Researcher: How does a nanobody grip a site that mixes exposed strand backbone, hydrophobic side chains and charges of both signs? That is the problem posed by this UPF0033 domain-containing protein from Chloroflexota.

The target sequence is: MARIVRTVDLRAGIELCTDSPIGRVQQALAGLGPEEAVAVWVKGYADEFTVTAWAKRNGYTVLEVQREGEEARILLGVSS

The starting nanobody is: ELQLVESGGGLVQAGGSLTVSCAASGRTFSIEVMGWSRQAPGKERELVAGIDMFGDTNYADSVKGRFTISRDNAKNTLYLQMNSLKPEDTAMYYCAASSRYRAGNLLSLPYDYWGQGTQVTVSG

The predicted pose of the binder on its target:
Amino acid sequence: MARIVRTVDLRAGIELCTDSPIGRVQQALAGLGPEEAVAVWVKGYADEFTVTAWAKRNGYTVLEVQREGEEARILLGVSS
Amino acid sequence: ELQLVESGGGLVQAGGSLTVSCAASGRTFSIEVMGWSRQAPGKERELVAGIDMFGDTNYADSVKGRFTISRDNAKNTLYLQMNSLKPEDTAMYYCAASSRYRAGNLLSLPYDYWGQGTQVTVSG
């Protein structure tokens, strides 16, 4: 199982800034090693779809999605 | 809440083909990992096919090359096309969904949602 080295929490309201939610995920993935993972927390199925679709489209691996109620934890890795 | 209803089972001759369907309702877009399981009389339930939210599939060796899982998101329906049926394919076929996704073999996931099943009987 890949080791989680960074977590991005998109569930909480975030004061508007220069970074988009996907931009925060992209930054967290920078320099990620092959046995490492970034955890992304989302709330709602639309955000879950957005993050997983983006990751797949951009060549990252969706290692795991675990849904609990309205929230989900997505583990993202680099291709092996 | 997620509800799964199978249909399309029946009696078919060995070598024949049959498609079973699973209508999903409730949170149909959120059903990202789905599968088909079967249980023959006196045997344990066996996952035979899985499909994830990306359209990638896995099959049990016993059905590989003969069964095809697919989904139609516009109709919220999961399908299992079964070709070259054998008497040993006789079983109750269940539609299933998992609240978890893990990269790798979809047949190794825990499946949390189940339909009531549709009987497939292969004679001859």
């Amino acid at each position: 199982m890949a080791r989680i080295v960074r977590t991005v929490d998109l569930r909480a309201g975030i004061e508007l800034c220069t970074d988009s939610p996907i931009g925060r995920v992209q930054q967290a993935l920078a320099g990620l090693g092959p046995e490492e993972a970034v955890a992304v927390w989302v709330k709602g199925y639309a955000d879950e779809f957005t993050v997983t679709a983006w990751a797949k489209r951009n060549g990252y691996t969706v290692l795991e999605v675990q849904r609990e109620g309205e929230e989900a934890r997505i583990l993202l890795g680099v291709s092996s | 809440e997620l509800q799964l209803v199978e249909s399309g089972g029946g009696l078919v001759q060995a070598g024949g083909s049959l498609t079973v369907s699973c209508a999903a309702s409730g949170r149909t877009f959120s059903i990202e990992v789905m599968g088909w399981s079967r249980q023959a009389p006196g045997k344990e339930r066996e996952l035979v096919a899985g499909i994830d939210m990306f359209g990638d599939t896995n099959y049990a060796d016993s059905v590989k090359g003969r069964f095809t899982i697919s989904r139609d998101n516009a109709k919220n329906t999961l399908y299992l096309q079964m070709n070259s049926l054998k008497p040993e394919d006789t079983a109750m076929y269940y539609c299933a969904a998992s609240s978890r996704y893990r990269a790798g073999n979809l047949l190794s996931l825990p499946y949390d949602y189940w339909g009531q099943g549709t009987q497939v009987t292969v004679s001859g």

Modeller: Every structure and binding effect discussed here is predicted rather than measured. Numbering is sequential along each chain, not by an antibody scheme.

The binder's CDR3 loop runs along a target strand, where its S99, Y101 and A103 pair backbone to backbone with target R67, V65 and L63, respectively. In CDR2, F54 rests against target T52, K56 and V62, and D56 forms a salt bridge with that lysine. In CDR1, R27 packs and hydrogen-bonds with target Y45, while E32 forms a salt bridge with target R67.

Researcher: What happens with Y101S, in CDR3?

Modeller: It ranks far lower than the start. Besides its backbone bond, the tyrosine lies against target V62, E64 and V65. With serine, the binder cannot be placed reliably. Serine has the same backbone groups, so the inference is that strand pairing needs support from the side chain.

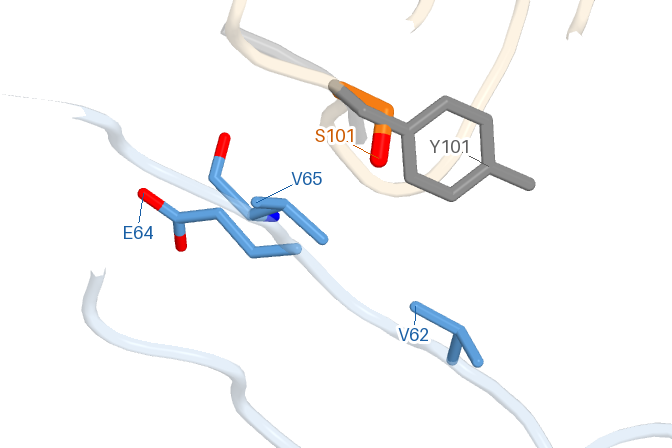
Y101S overlaid on the earlier pose by target V62, E64 and V65, with the old side chain gray, the new one orange and target residues blue. Throughout, dashed lines are the polar contacts of just the one model drawn; only those that persist from model to model count as bonds in the text.

Researcher: And a longer side chain there, Y101K?

Modeller: This mutant also ranks far worse, with no dependable binding arrangement. Lysine could in principle pair with target E64, but a flexible, charged chain is probably a poor replacement for a broad ring over valines.

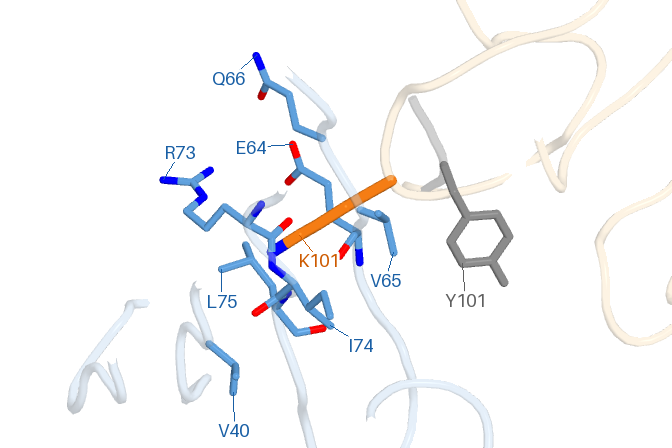
Y101K overlaid on the earlier pose, near target E64, V65 and Q66.

Researcher: What about E32S, in CDR1?

Modeller: It ranks higher and becomes the best design so far. The salt bridge to target R67 goes, and serine only grazes that arginine, but binder I31 gains packing against target E48. A small, neutral residue may let the loop settle near that acidic side chain, which could be worth more than the salt bridge.

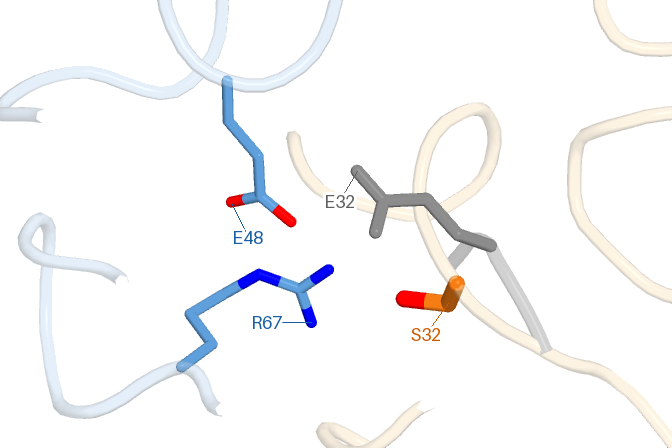
E32S beside target E48 and R67.

Researcher: Keeping S32, what does R27I do?

Modeller: It is expected to reduce affinity sharply. Arginine lies against target Y45, whereas isoleucine finds no lasting contact. Binder I31 also leaves target E48, and binder S99 trades its backbone pairing with target R67 for a different hydrogen bond. The shorter, branched side chain may lack the necessary reach.

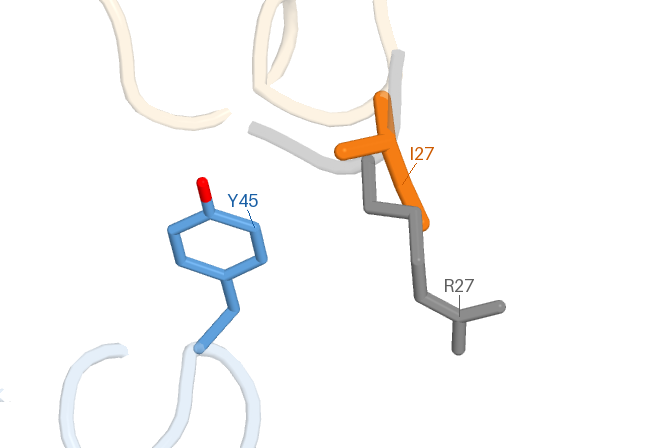
R27I beside target Y45.

Researcher: How does T28Y+N58E fare, changing CDR1 and CDR2 together?

Modeller: It is superior by the score, so both substitutions join E32S in the best design so far. Threonine already touches target Y45, but tyrosine also hydrogen-bonds to its backbone and leans on target R67. Binder S30 gains a hydrogen bond to that Y45, and binder S32 and S99 gain bonds to R67. Some packing is lost, between binder I31 and target R67 and between binder A103 and target L63.

Position 58 has no persistent target contact before or after. That points toward Y28, although neither substitution is tested alone.

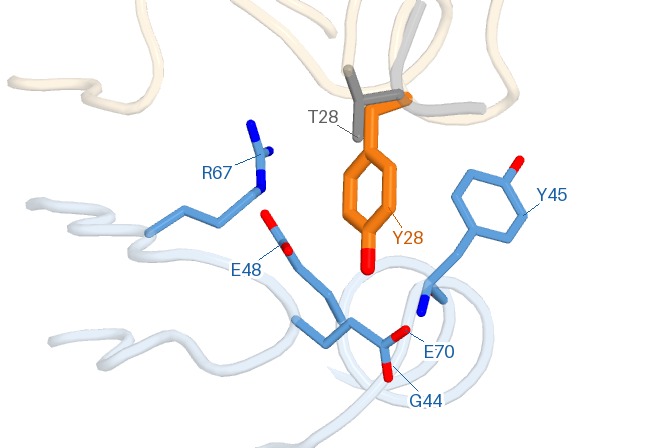
T28Y among target G44, Y45, E48, R67 and E70.

Researcher: On that background, what about F54Y in CDR2?

Modeller: It ranks far lower. Both rings sit against target K56 and V62, so the contacts do not explain the drop. One possibility is that the added hydroxyl sheds water without finding a partner.

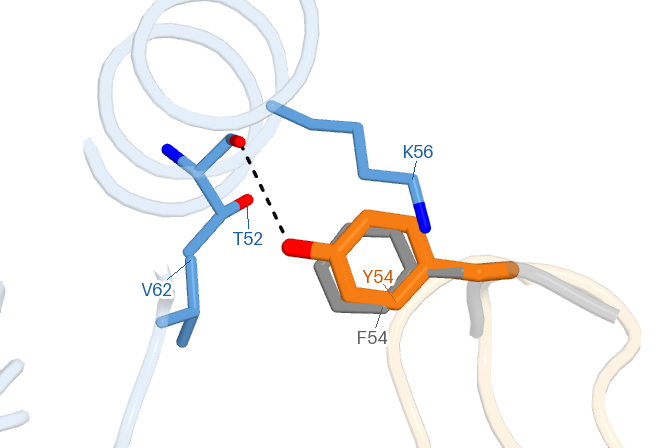
F54Y beside target T52, K56 and V62.

Researcher: What comes of Y101I+R102H, in CDR3?

Modeller: The pair is expected to hurt badly, and no trustworthy complex emerges. Isoleucine is hydrophobic but lacks the flat ring that tyrosine offers target V62, E64 and V65. Binder R102 only skims target L63 and E64 beforehand, yet its replacement may contribute too.

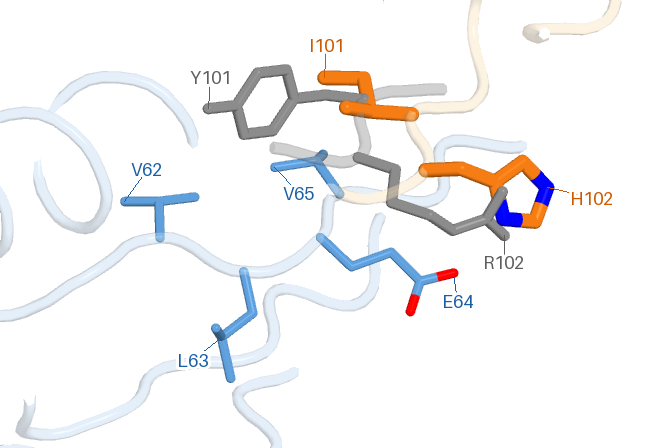
Y101I+R102H overlaid on the earlier pose, by target V62, L63, E64 and V65.

Researcher: And S99Y+Y101F?

Modeller: That ranks far worse, with the binder's placement uncertain. Phenylalanine keeps the ring at 101 but drops the hydroxyl, while tyrosine adds bulk where serine fits against target R67. Either could be responsible, so this does not show that the hydroxyl at 101 is essential.

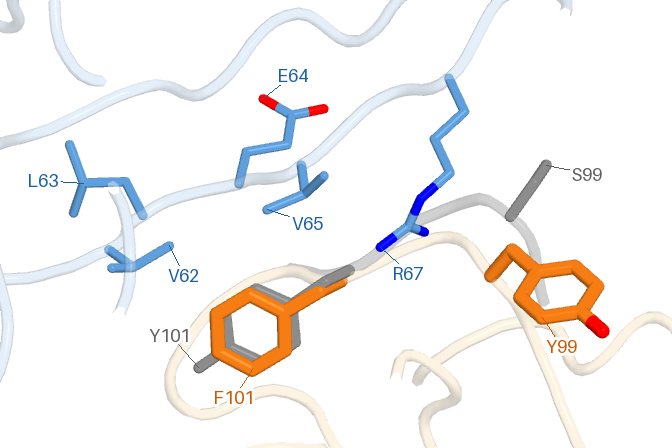
S99Y+Y101F along target V62, L63, E64, V65 and R67.

Researcher: What does R102G do by itself?

Modeller: It is far inferior by the score and yields no reliable pose. The arginine's faint contact with target L63 and E64 hardly accounts for that. Glycine frees the backbone, so it may loosen the stretch between binder Y101 and A103, both of which pair with the target strand.

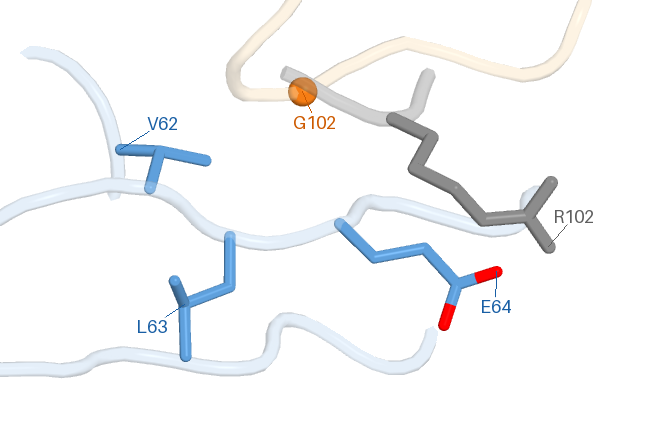
R102G beside target V62, L63 and E64.

Researcher: Suppose CDR3 takes two new charges, Y101R+A103D?

Modeller: A large loss of affinity is expected. The original residues bond to the backbone of target V65 and L63, while the mutant has no convincing docked position. Charges are costly to strip of water beside valine and leucine, a plausible burden for either substitution.

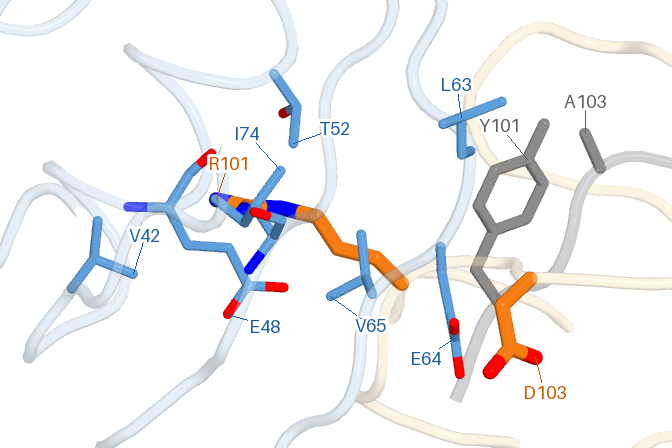
Y101R+A103D overlaid on the earlier pose, near target E48, L63, E64 and V65.

Researcher: What about reversing two charges with R27E+D56R?

Modeller: It ranks lower. Glutamate at 27 still rests on target Y45. In CDR2, an aspartate that by now only brushes target K56 becomes an arginine, putting two positive charges close together. Repulsion is a reasonable explanation, though the effect at 27 cannot be separated out.

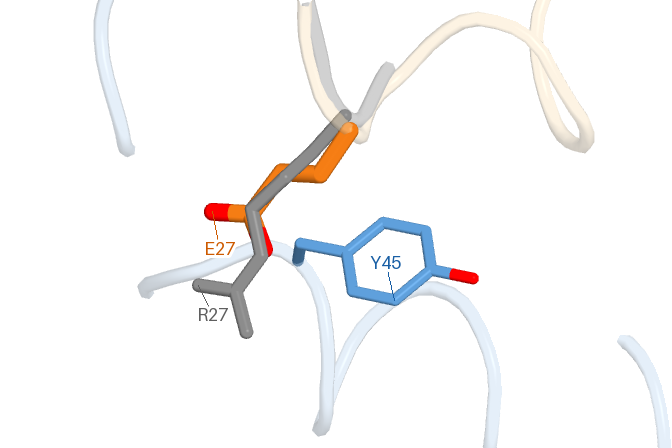
R27E beside target Y45.

Researcher: How does Y28Q+F54T compare?

Modeller: It ranks far below the best design so far. Glutamine still touches target Y45 but loses the bond to its backbone and the packing on target R67. The bonds that binder S30, S32 and S99 gained earlier go too. Threonine leaves target V62 for A53 and hydrogen-bonds to target K56, which also gains a salt bridge from binder D52. These new polar contacts apparently cannot make up for two lost rings.

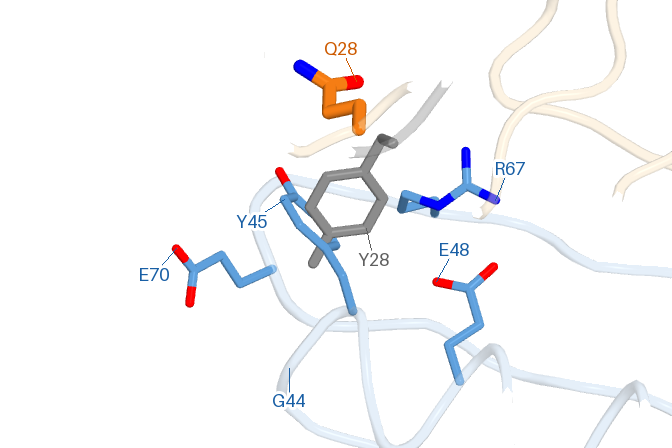
Y28Q among target G44, Y45, E48, R67 and E70.

Researcher: And removing a CDR1 side chain with R27G?

Modeller: That is expected to hurt greatly. Position 27 loses target Y45, and binder Y28 loses both its bond to that residue's backbone and its packing on target R67. Binder S32 releases R67 as well, although I31 now touches it. This suggests that the binder's arginine helps position the surrounding loop.

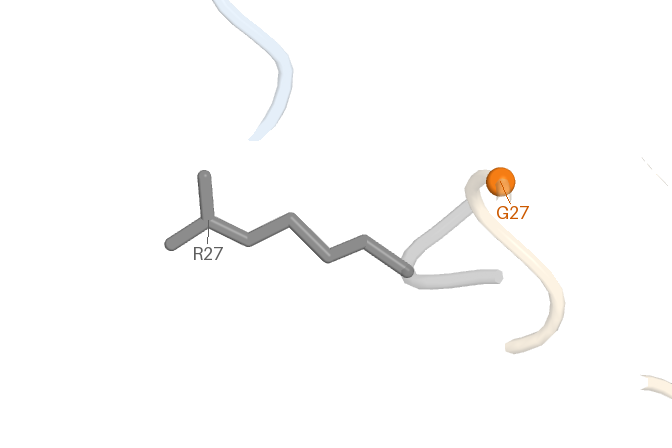
R27G, with the old binder overlaid on the new pose.

Researcher: Where does Y101A land?

Modeller: Far lower in the ranking, without a credible pose. A methyl group cannot cover target V62, E64 and V65 as tyrosine does, and the revised CDR1 does not appear to compensate.

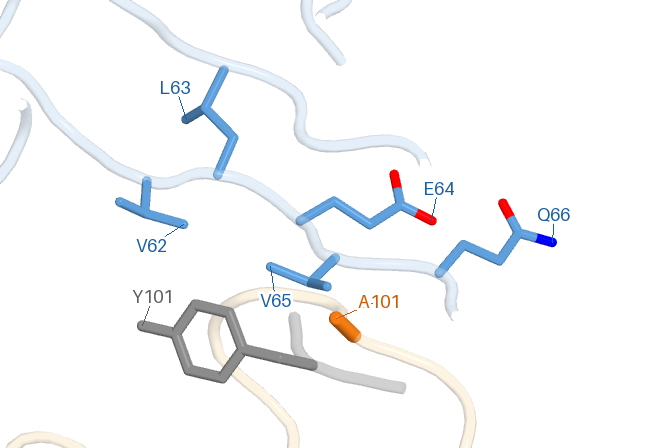
Y101A overlaid on the earlier pose, along target V62 through Q66.

Researcher: What about S99V, in CDR3?

Modeller: It ranks much worse. Valine keeps the backbone pairing with target R67, but loses the packing there and has no hydroxyl for serine's additional bond to that backbone. In CDR1, R27 comes off target Y45, and Y28 loses its hydrogen bond and its contact with R67. A small polar residue at 99 seems to help both loops fit around the target's arginine.

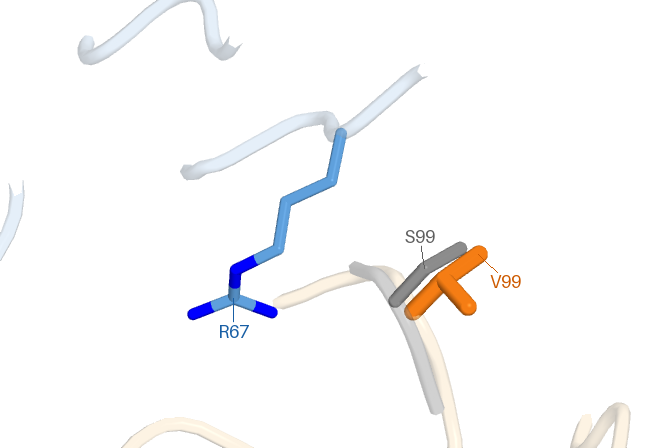
S99V beside target R67.

Researcher: Does R27L+Y28W change the picture in CDR1?

Modeller: By the score it is far inferior. Leucine still meets target Y45, and tryptophan meets both Y45 and R67. However, the bond from position 28 to the Y45 backbone disappears, as does the side-chain bond from binder S99 to the R67 backbone. Packing alone seems insufficient, though either substitution could carry the cost.

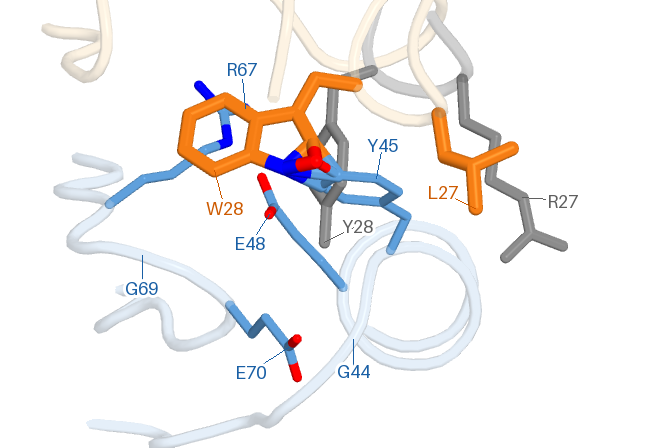
R27L+Y28W near target G44, Y45, E48 and R67.

Researcher: What is the prediction for S32Q+R100A?

Modeller: It is expected to reduce affinity greatly. Glutamine loses serine's hydrogen bond to target R67 and finds no stable substitute, while alanine gives up most of arginine's contact with target Q66. Binder Y28 and S30 also lose their bonds to target Y45. One side chain may be too long and the other too short.

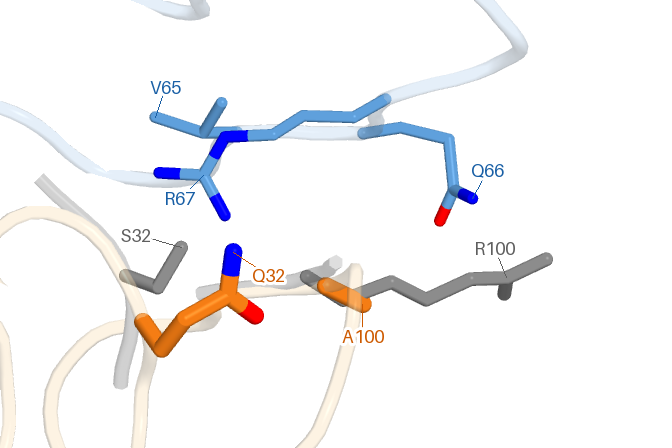
S32Q+R100A beside target V65, Q66 and R67.

Researcher: And S99D+R100I?

Modeller: This mutant ranks far lower. Aspartate keeps the backbone pairing and packing with target R67, but forms no salt bridge and loses serine's extra bond. Isoleucine makes only glancing contact around target Q66. Binder Y28, S30 and S32 all lose hydrogen bonds, again suggesting that changes in CDR3 spread to CDR1.

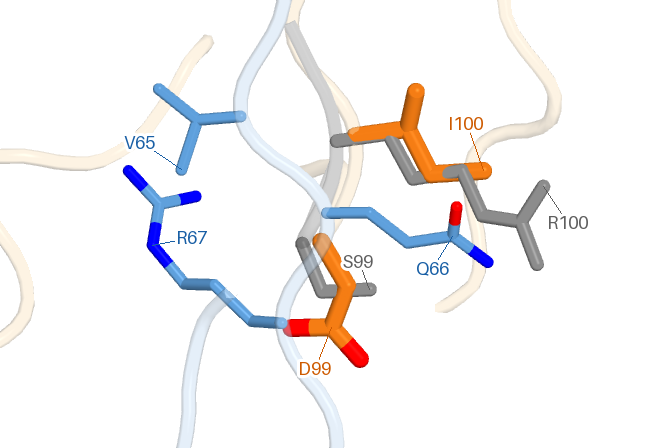
S99D+R100I beside target V65, Q66 and R67.

Researcher: How about R27V+Y101L?

Modeller: It ranks far worse, and its binding geometry is unresolved. Aliphatic residues replace both the arginine on target Y45 and the tyrosine on the target strand. Single substitutions at each position are already predicted to hurt, so both may contribute.

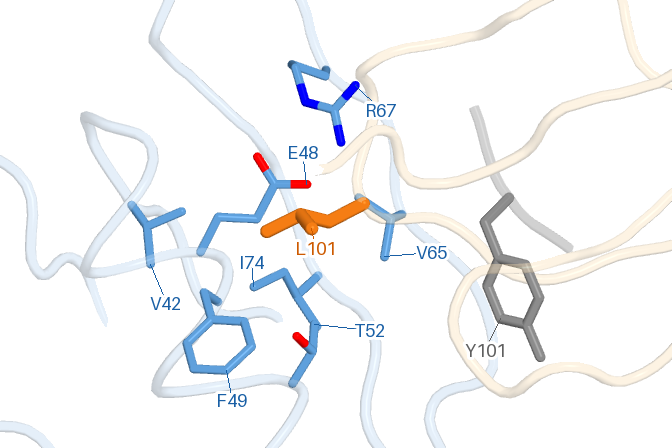
Y101L overlaid on the earlier pose, near target E48, F49, T52 and V65.

Researcher: Which design is best overall?

Modeller: The one carrying T28Y+E32S+N58E, which ranks far higher than the start and has a confidently predicted interface.

Its sequence is: ELQLVESGGGLVQAGGSLTVSCAASGRYFSISVMGWSRQAPGKERELVAGIDMFGDTEYADSVKGRFTISRDNAKNTLYLQMNSLKPEDTAMYYCAASSRYRAGNLLSLPYDYWGQGTQVTVSG

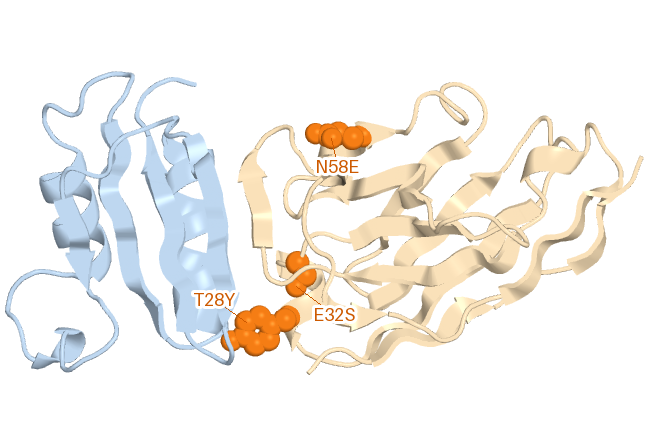
The whole final complex, with the target pale blue, the binder pale orange and side chains that differ from the start as orange spheres.

Researcher: So what does this target want from a binder?

Modeller: The predictions favor a CDR3 that pairs with the target strand through positions 99, 101 and 103. They prefer tyrosine at 101 over target V62, E64 and V65, and a small hydroxyl-bearing serine at 99 beside target R67. Binder R100 lies on target Q66, though its contribution is never isolated.

In CDR1, they favor a network around target Y45 and R67: a long arginine at 27, a ring that can hydrogen-bond at 28, and a small, neutral serine at 32. Binder S30 adds a hydrogen bond, and I31 covers target Y45, E48 and F49. In CDR2, phenylalanine at 54 suits target K56 and V62.

They disfavor replacing binder Y101 or R27, enlarging S99, adding a hydroxyl to F54, putting glycine at 102 and, more tentatively, placing positive charge near target K56. A salt bridge can be dispensable here, while a residue with hardly any target contact can still matter.